Single-residue edits to a minibinder against an Amphibacillus methyltransferase

The target is methylated-DNA--[protein]-cysteine S-methyltransferase from Amphibacillus.

Target sequence: MSQTMIHYTTINIQDYQLTLYKTKHGLTLIETDIDRANHFADNWFKKRFNHFQLIQNDQLFVAETEQLVKYFAGELKTFDFAIDQKGTDFQKNVWRYLQDIPYGETLSYSELAQRMNRPTATRAVSRAIGQNPLLIVVPCHRVIGKNNKLTGFRSGLALKQALLNIEKSDHEKS

Starting sequence of the 81-residue minibinder: ESPEEEFVREILELFERAASLDDDEEAEEALRRVVVRLFVKGGPRSVQRRVARRARRNPKIKELLKRFGFYSIFVKVILGD

Predicted structure:
Amino acid sequence: MSQTMIHYTTINIQDYQLTLYKTKHGLTLIETDIDRANHFADNWFKKRFNHFQLIQNDQLFVAETEQLVKYFAGELKTFDFAIDQKGTDFQKNVWRYLQDIPYGETLSYSELAQRMNRPTATRAVSRAIGQNPLLIVVPCHRVIGKNNKLTGFRSGLALKQALLNIEKSDHEKS
Amino acid sequence: ESPEEEFVREILELFERAASLDDDEEAEEALRRVVVRLFVKGGPRSVQRRVARRARRNPKIKELLKRFGFYSIFVKVILGD
Repeated sequence: MSQTMIHYTTINIQDYQLTLYKTKHGLTLIETDIDRANHFADNWFKKRFNHFQLIQNDQLFVAETEQLVKYFAGELKTFDFAIDQKGTDFQKNVWRYLQDIPYGETLSYSELAQRMNRPTATRAVSRAIGQNPLLIVVPCHRVIGKNNKLTGFRSGLALKQALLNIEKSDHEKS
Repeated sequence: ESPEEEFVREILELFERAASLDDDEEAEEALRRVVVRLFVKGGPRSVQRRVARRARRNPKIKELLKRFGFYSIFVKVILGD
């Protein structure tokens, strides 16, 4: 019985500590301090893998680290490293539509559901957005509540606001 | 010497070694590995800031960072300017 090898690193960008996890197929989970305090990654992997081993391997994440750092600098608008999205077909469909929201733009939850031709499924779409394993890279932060209110973000609204500020400031300058 | 100051010294030595490589591909690869190490092992932002301030005052390291497109990261992300 073989074990799935999952490599990880923890990077420190500004006041944020991000733990990155990758399979042989690409980046699969980003875990913040808040997620780690709630044992998010352990539970997440146990639900998806019968047998796995977490192995720290910092230098395996050069591309991901560089791009995340450049994103926080306002110098990168799209990520091009491989990702390995684990989820239901419905979740992956929602996450695909998230990736279509341009840098510096936002949608409401109902607007996203409408783009998916699922206008009556806003609550289910909202839940799938909240279950996005790849924070920042798959831009769930670009979906906001009515009247531009920040609602729901797995890793806290402070990070969500920070990501929106990065993209708004760079968007206005371009 | 504190563990934090030992880390700062080690990182700056690694940047200087990368800056001393004649081959651009080797220098860039070495630089990328040091940058990754800085963001992985440089835990508190204050440690990263100490590295960035001293790297900016070192002409060889500063030129290396500019040559391979990392200088803006030090200014915008680490120092917060």

All structures and changes in binding described here are computational predictions, unconfirmed by measurement.

In trial 1, introducing R45H into the binder is predicted to preserve its affinity for the target. R45, in the binder's third helix, rests against target Q14 and forms a salt bridge with target D15. Histidine, shorter and mostly uncharged, keeps the Q14 contact but gives up the salt bridge, which suggests that this charge pair adds little. The starting sequence remains the working design.

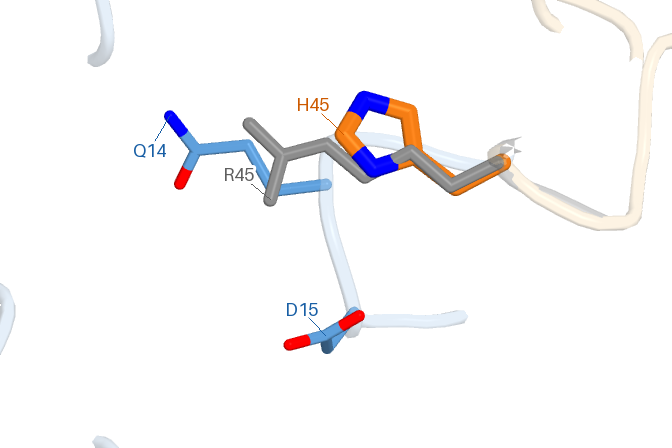
R45H beside target Q14 and D15, with the old side chain in gray, the new one in orange and target residues in blue. In every panel, a dashed line is a polar contact in that particular model; some don't hold up in repeat predictions, and the text doesn't count them.

In trial 2, K41R does not appreciably alter predicted binding. K41, in the binder's second helix, only grazes target D58, whereas arginine reaches it to form a salt bridge. The attraction may be offset by the cost of drawing charged groups out of water and fixing a flexible side chain. The edit is not carried forward.

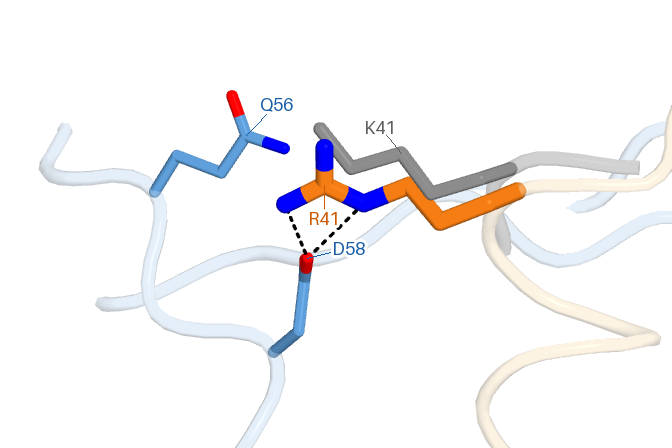
K41R, shown with target Q56 and D58.

Under R33N, in trial 3, the interface is expected to become neither stronger nor weaker. R33 in the binder's second helix lies against target Q59, while the shorter asparagine only brushes target Q59 and V62. The long side chain therefore seems dispensable in this setting, and the working design is unchanged.

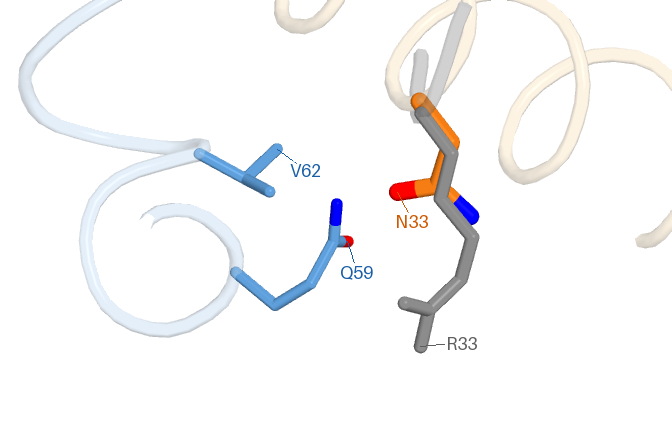
R33N, shown with target Q59 and V62.

Trial 4 assesses the V40T variant, whose predicted binding is stronger than that of the working design. V40, in the binder's second helix, contacts target D58 and makes a hydrogen bond from its backbone to target N12. Threonine retains the D58 contact without that bond, and binder V36 now meets D58 as well. Threonine has nearly the shape of valine, with a hydroxyl in place of a methyl, so it is plausibly a better neighbour for a carboxylate, although no hydrogen bond between them appears. V40T enters the working design.

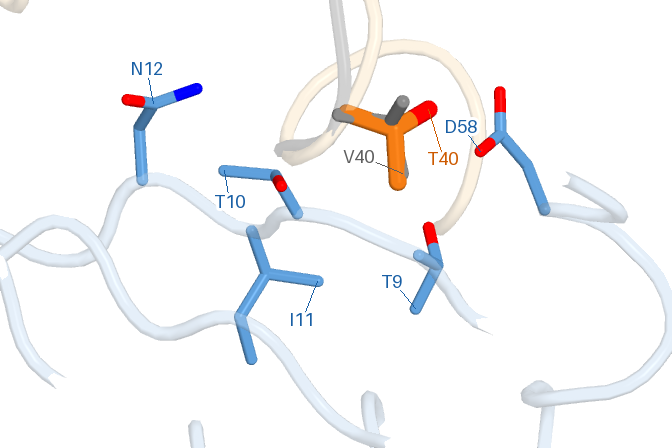
V40T, shown with target T9, T10, I11, N12 and D58.

Once T40L is made in trial 5, the binder is predicted to grip the target more loosely than the working design does. Leucine still touches target D58 and restores the backbone hydrogen bond to target N12. Nearby, binder F39 gains contact with target I13, and binder K41 settles against target T10, with a hydrogen bond between their backbones. However, binder R33 loses its contact and hydrogen bond with target Q59, and binder V36 leaves D58. A larger nonpolar side chain may suit the aspartate poorly and shift the helix in a way that the new contacts do not repay. T40 is retained.

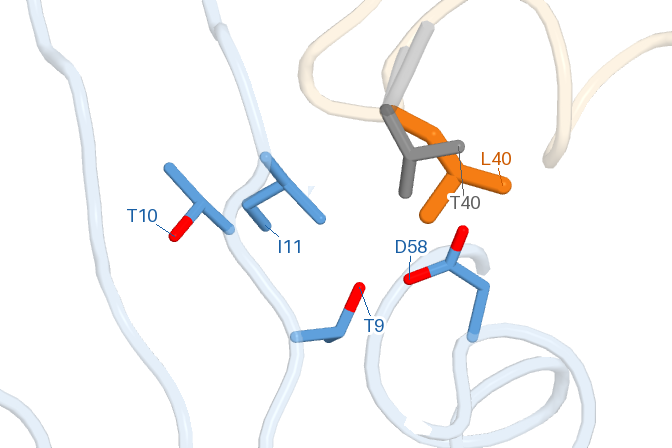
T40L, shown with target T9, T10, I11 and D58.

In trial 6, introducing V36E greatly lowers the binder's predicted affinity. V36, in the second helix, nestles among target D58, Q59, V62 and T65. Glutamate still reaches D58, V62 and T65, but brings its negative charge close to that of D58. Binder R32 also loses target V62, and binder R33 loses its hold on target Q59. Charge repulsion, together with the cost of placing a carboxylate against the nonpolar V62, probably accounts for the decline. The working design keeps V36.

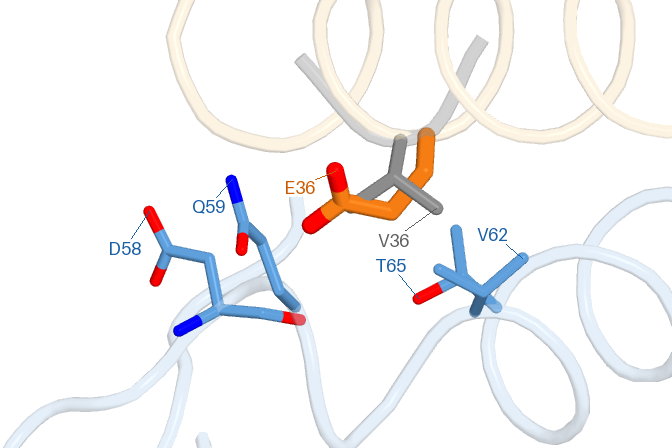
V36E, shown with target D58, Q59, V62 and T65.

In trial 7, V77L leaves modelled binding essentially unaltered. V77, in the binder's fifth helix, sits against target Q14, V69, F72 and A73. Leucine keeps these neighbours and extends to target I13, while binder K76 loses contact with target A73. This largely nonpolar patch appears to accept either aliphatic side chain, with no net benefit from the larger one. The edit is set aside.

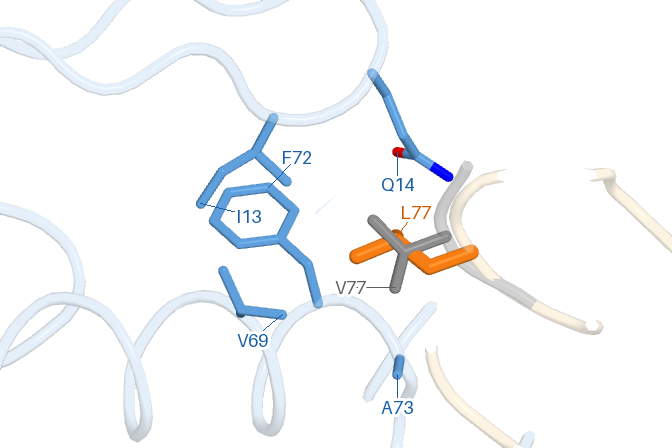
V77L, shown with target I13, Q14, V69, F72 and A73.

Under F39A, in trial 8, the interface is predicted to become much weaker. F39, in the binder's second helix, lays its side chain against target V69, while its backbone hydrogen-bonds to both the backbone and the side chain of target N12. Alanine preserves those bonds and touches target I11, but cannot reach V69. Binder V77 also loses V69, and target Q59 loses its contact with binder V36 and its hydrogen bond with binder R33. The ring thus seems to supply nonpolar bulk that backbone bonding cannot replace. F39 stays.

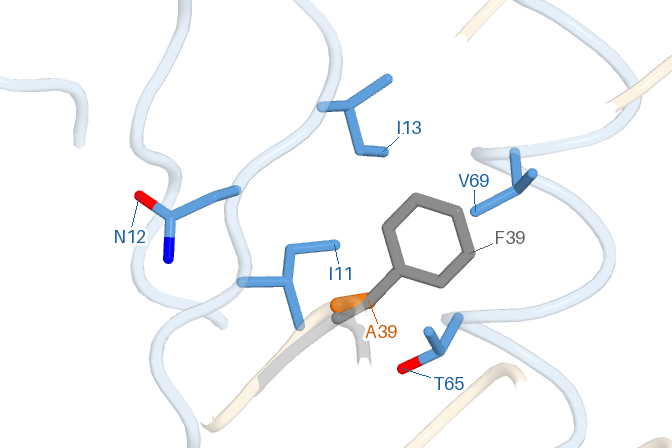
F39A, shown with target I11, N12, I13, T65 and V69.

Trial 9 concerns the F70K variant, whose computed binding is far weaker than that of the working design. F70, in the binder's fifth helix, leans on target E66, whereas lysine finds no lasting partner on the target, despite carrying the opposite charge to E66. Binder F74 gains contact with target E66 and V69, but binder S72 loses its hydrogen bond to target E75, and binder I73 and K76 part from target V69 and A73, respectively. These changes suggest that the ring helps to seat the whole helix. The edit is dropped.

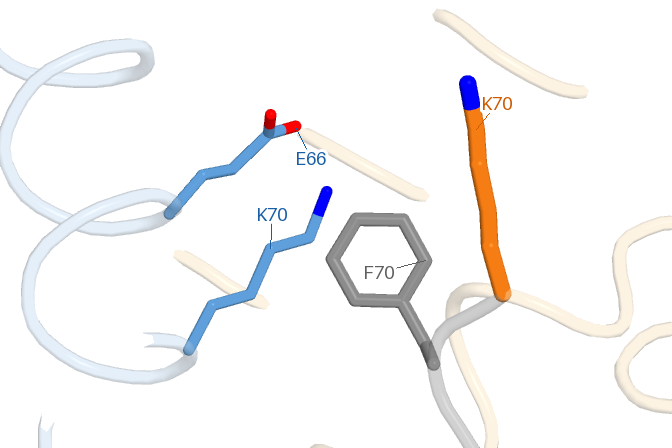
F70K, shown with target E66 and K70.

Once F39N is made in trial 10, the binder is expected to hold the target far more loosely than the working design does. Asparagine keeps the backbone hydrogen bonds to target N12 and adds a bond from its side chain to the N12 backbone, but the contact with target V69 disappears. As with alanine, the likely cause is the loss of nonpolar surface, for which extra hydrogen bonding does not compensate. The working design retains F39.

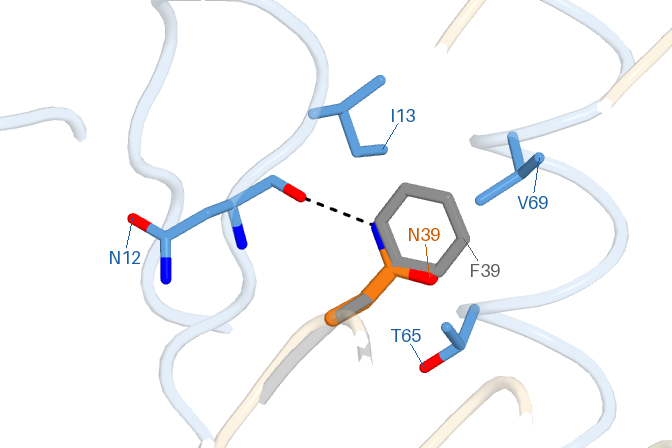
F39N, shown with target N12, I13, T65 and V69.

In trial 11, introducing F70G sharply lowers predicted affinity. With no side chain, binder position 70 loses target E66 and makes no persistent contact in its place. In the second helix, binder F39 also loses the bond from its backbone to the side chain of target N12. Glycine may loosen the fifth helix, but lysine favors helices and is also very costly here, so the missing ring is the simpler shared explanation. F70 is kept.

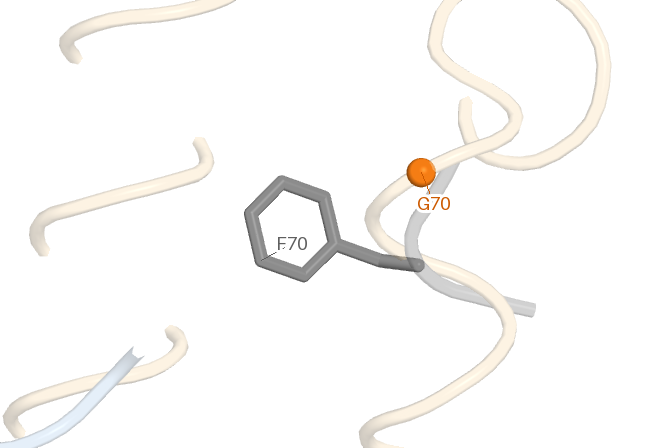
F70G, with the old binder laid onto the new pose and no target residue near enough to be drawn.

In trial 12, I73V boosts predicted binding. I73, in the binder's fifth helix, contacts target V69 and K70, and valine, smaller by a methylene group, keeps both. Binder S72 now rests against target E75, while binder V77 loses target V69. The smaller side chain may let the helix settle more comfortably, although the contacts do not clearly explain the gain. I73V joins V40T in the working design.

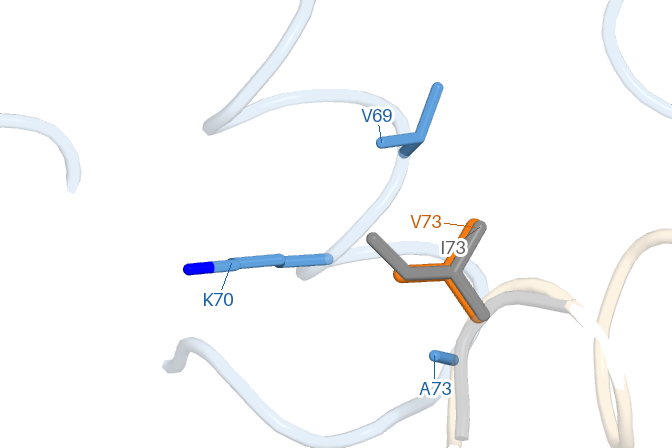
I73V, shown with target V69, K70 and A73.

Under V36S, in trial 13, the modelled interface becomes weaker. Where binder V36 touches target D58, Q59, V62 and T65, serine reaches only V62. Binder R33 again lets go of target Q59, and the backbone of binder F39 loses its bond to the side chain of target N12. Taken with the glutamate result, this suggests that the site needs nonpolar filling, and that a negative charge adds a further penalty. V36 remains in place.

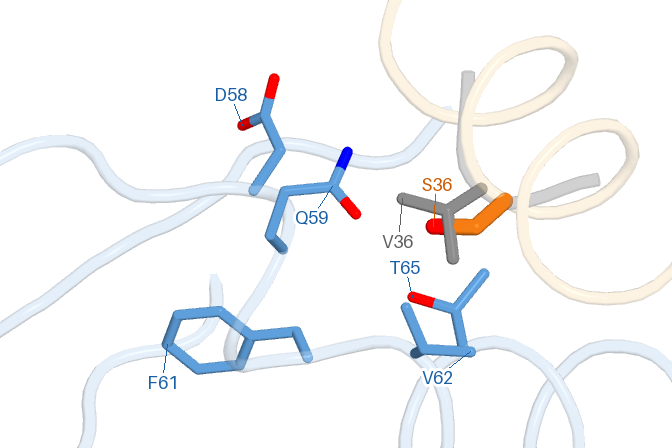
V36S, shown with target D58, Q59, F61, V62 and T65.

Trial 14 examines the K41F variant, whose predicted binding is on par with that of the working design. In the current working design, binder K41 forms a salt bridge with target D58. Phenylalanine gives this up, and its backbone makes a hydrogen bond to target N12 instead. Since both arginine and phenylalanine fare about as well as lysine, neither the charge nor the shape of this side chain appears decisive. The edit is not adopted.

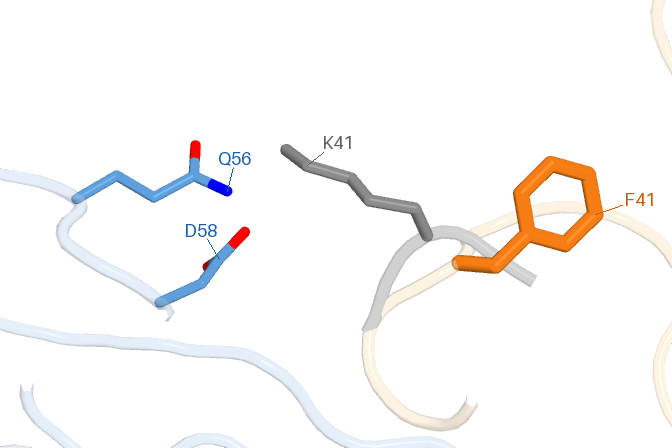
K41F, shown with target Q56 and D58.

Once F39W is made in trial 15, the binder is predicted to grip the target less tightly than the working design does. Tryptophan keeps the contact with target V69 and spreads onto target N12, I13 and T65. Its backbone still bonds to the backbone of N12 but no longer to the side chain, and binder S72 ceases to rest against target E75. The loss is milder than with alanine or asparagine, consistent with a site that favors an aromatic ring but fits phenyl better than the bulkier indole. The working design is unchanged.

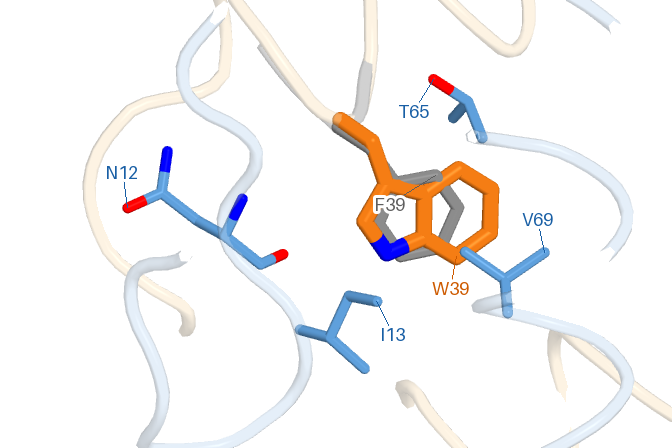
F39W, shown with target N12, I13, T65 and V69.

In trial 16, introducing F68H keeps the computed affinity about the same. F68, in the binder's fourth helix, makes only glancing contact with target K70. With histidine there, the binder backbone forms a hydrogen bond to K70. The position seems peripheral, and a bond that competes with water may be worth little. The edit is not carried forward.

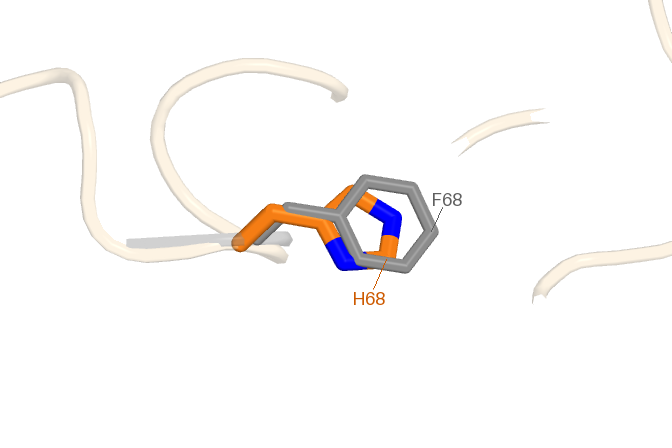
F68H, with no target residue close enough to be drawn.

The best design overall carries V40T and I73V, and it is predicted to bind far more strongly than the starting design, through a confidently modelled interface.

Final sequence: ESPEEEFVREILELFERAASLDDDEEAEEALRRVVVRLFTKGGPRSVQRRVARRARRNPKIKELLKRFGFYSVFVKVILGD

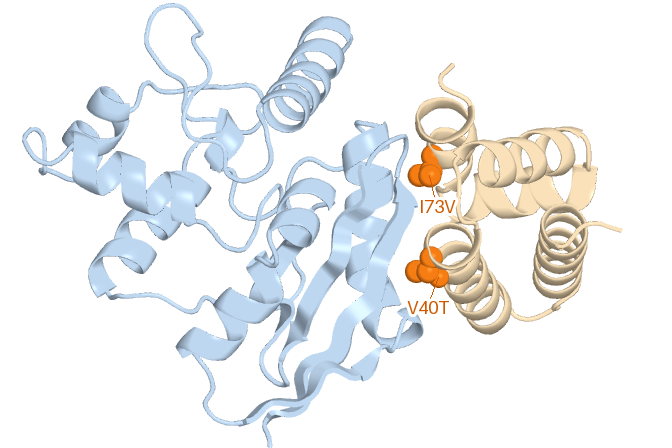
The whole final complex, with the target in pale blue, the binder in pale orange and the side chains changed by V40T and I73V as orange spheres.

The predictions favor a binder whose second and fifth helices lay well-fitted nonpolar side chains along the target surface formed by V62, T65, E66 and V69. Among the binder positions tested, 36, 39 and 70 carry the interface. Position 36 does best with a compact nonpolar valine. Position 39 favors phenylalanine, with its ring on target V69 and its backbone bonded to target N12, and position 70 favors phenylalanine against target E66 and K70. Beside these, small branched side chains are preferred: threonine at binder position 40, next to target D58, and valine at binder position 73, against target V69 and K70. Binder positions 33, 41, 45, 68 and 77 tolerate the replacements tried. Binder R32, Q48, S72 and K76 also contact the target, but their importance is untested.

The predictions argue against a negative charge or a small polar residue at binder position 36, a small, polar or oversized residue at 39, leucine at 40, and removal of the ring at 70. They give little reward to an added salt bridge or hydrogen bond on its own, and favor keeping the nonpolar anchors while making small adjustments of size and polarity around them.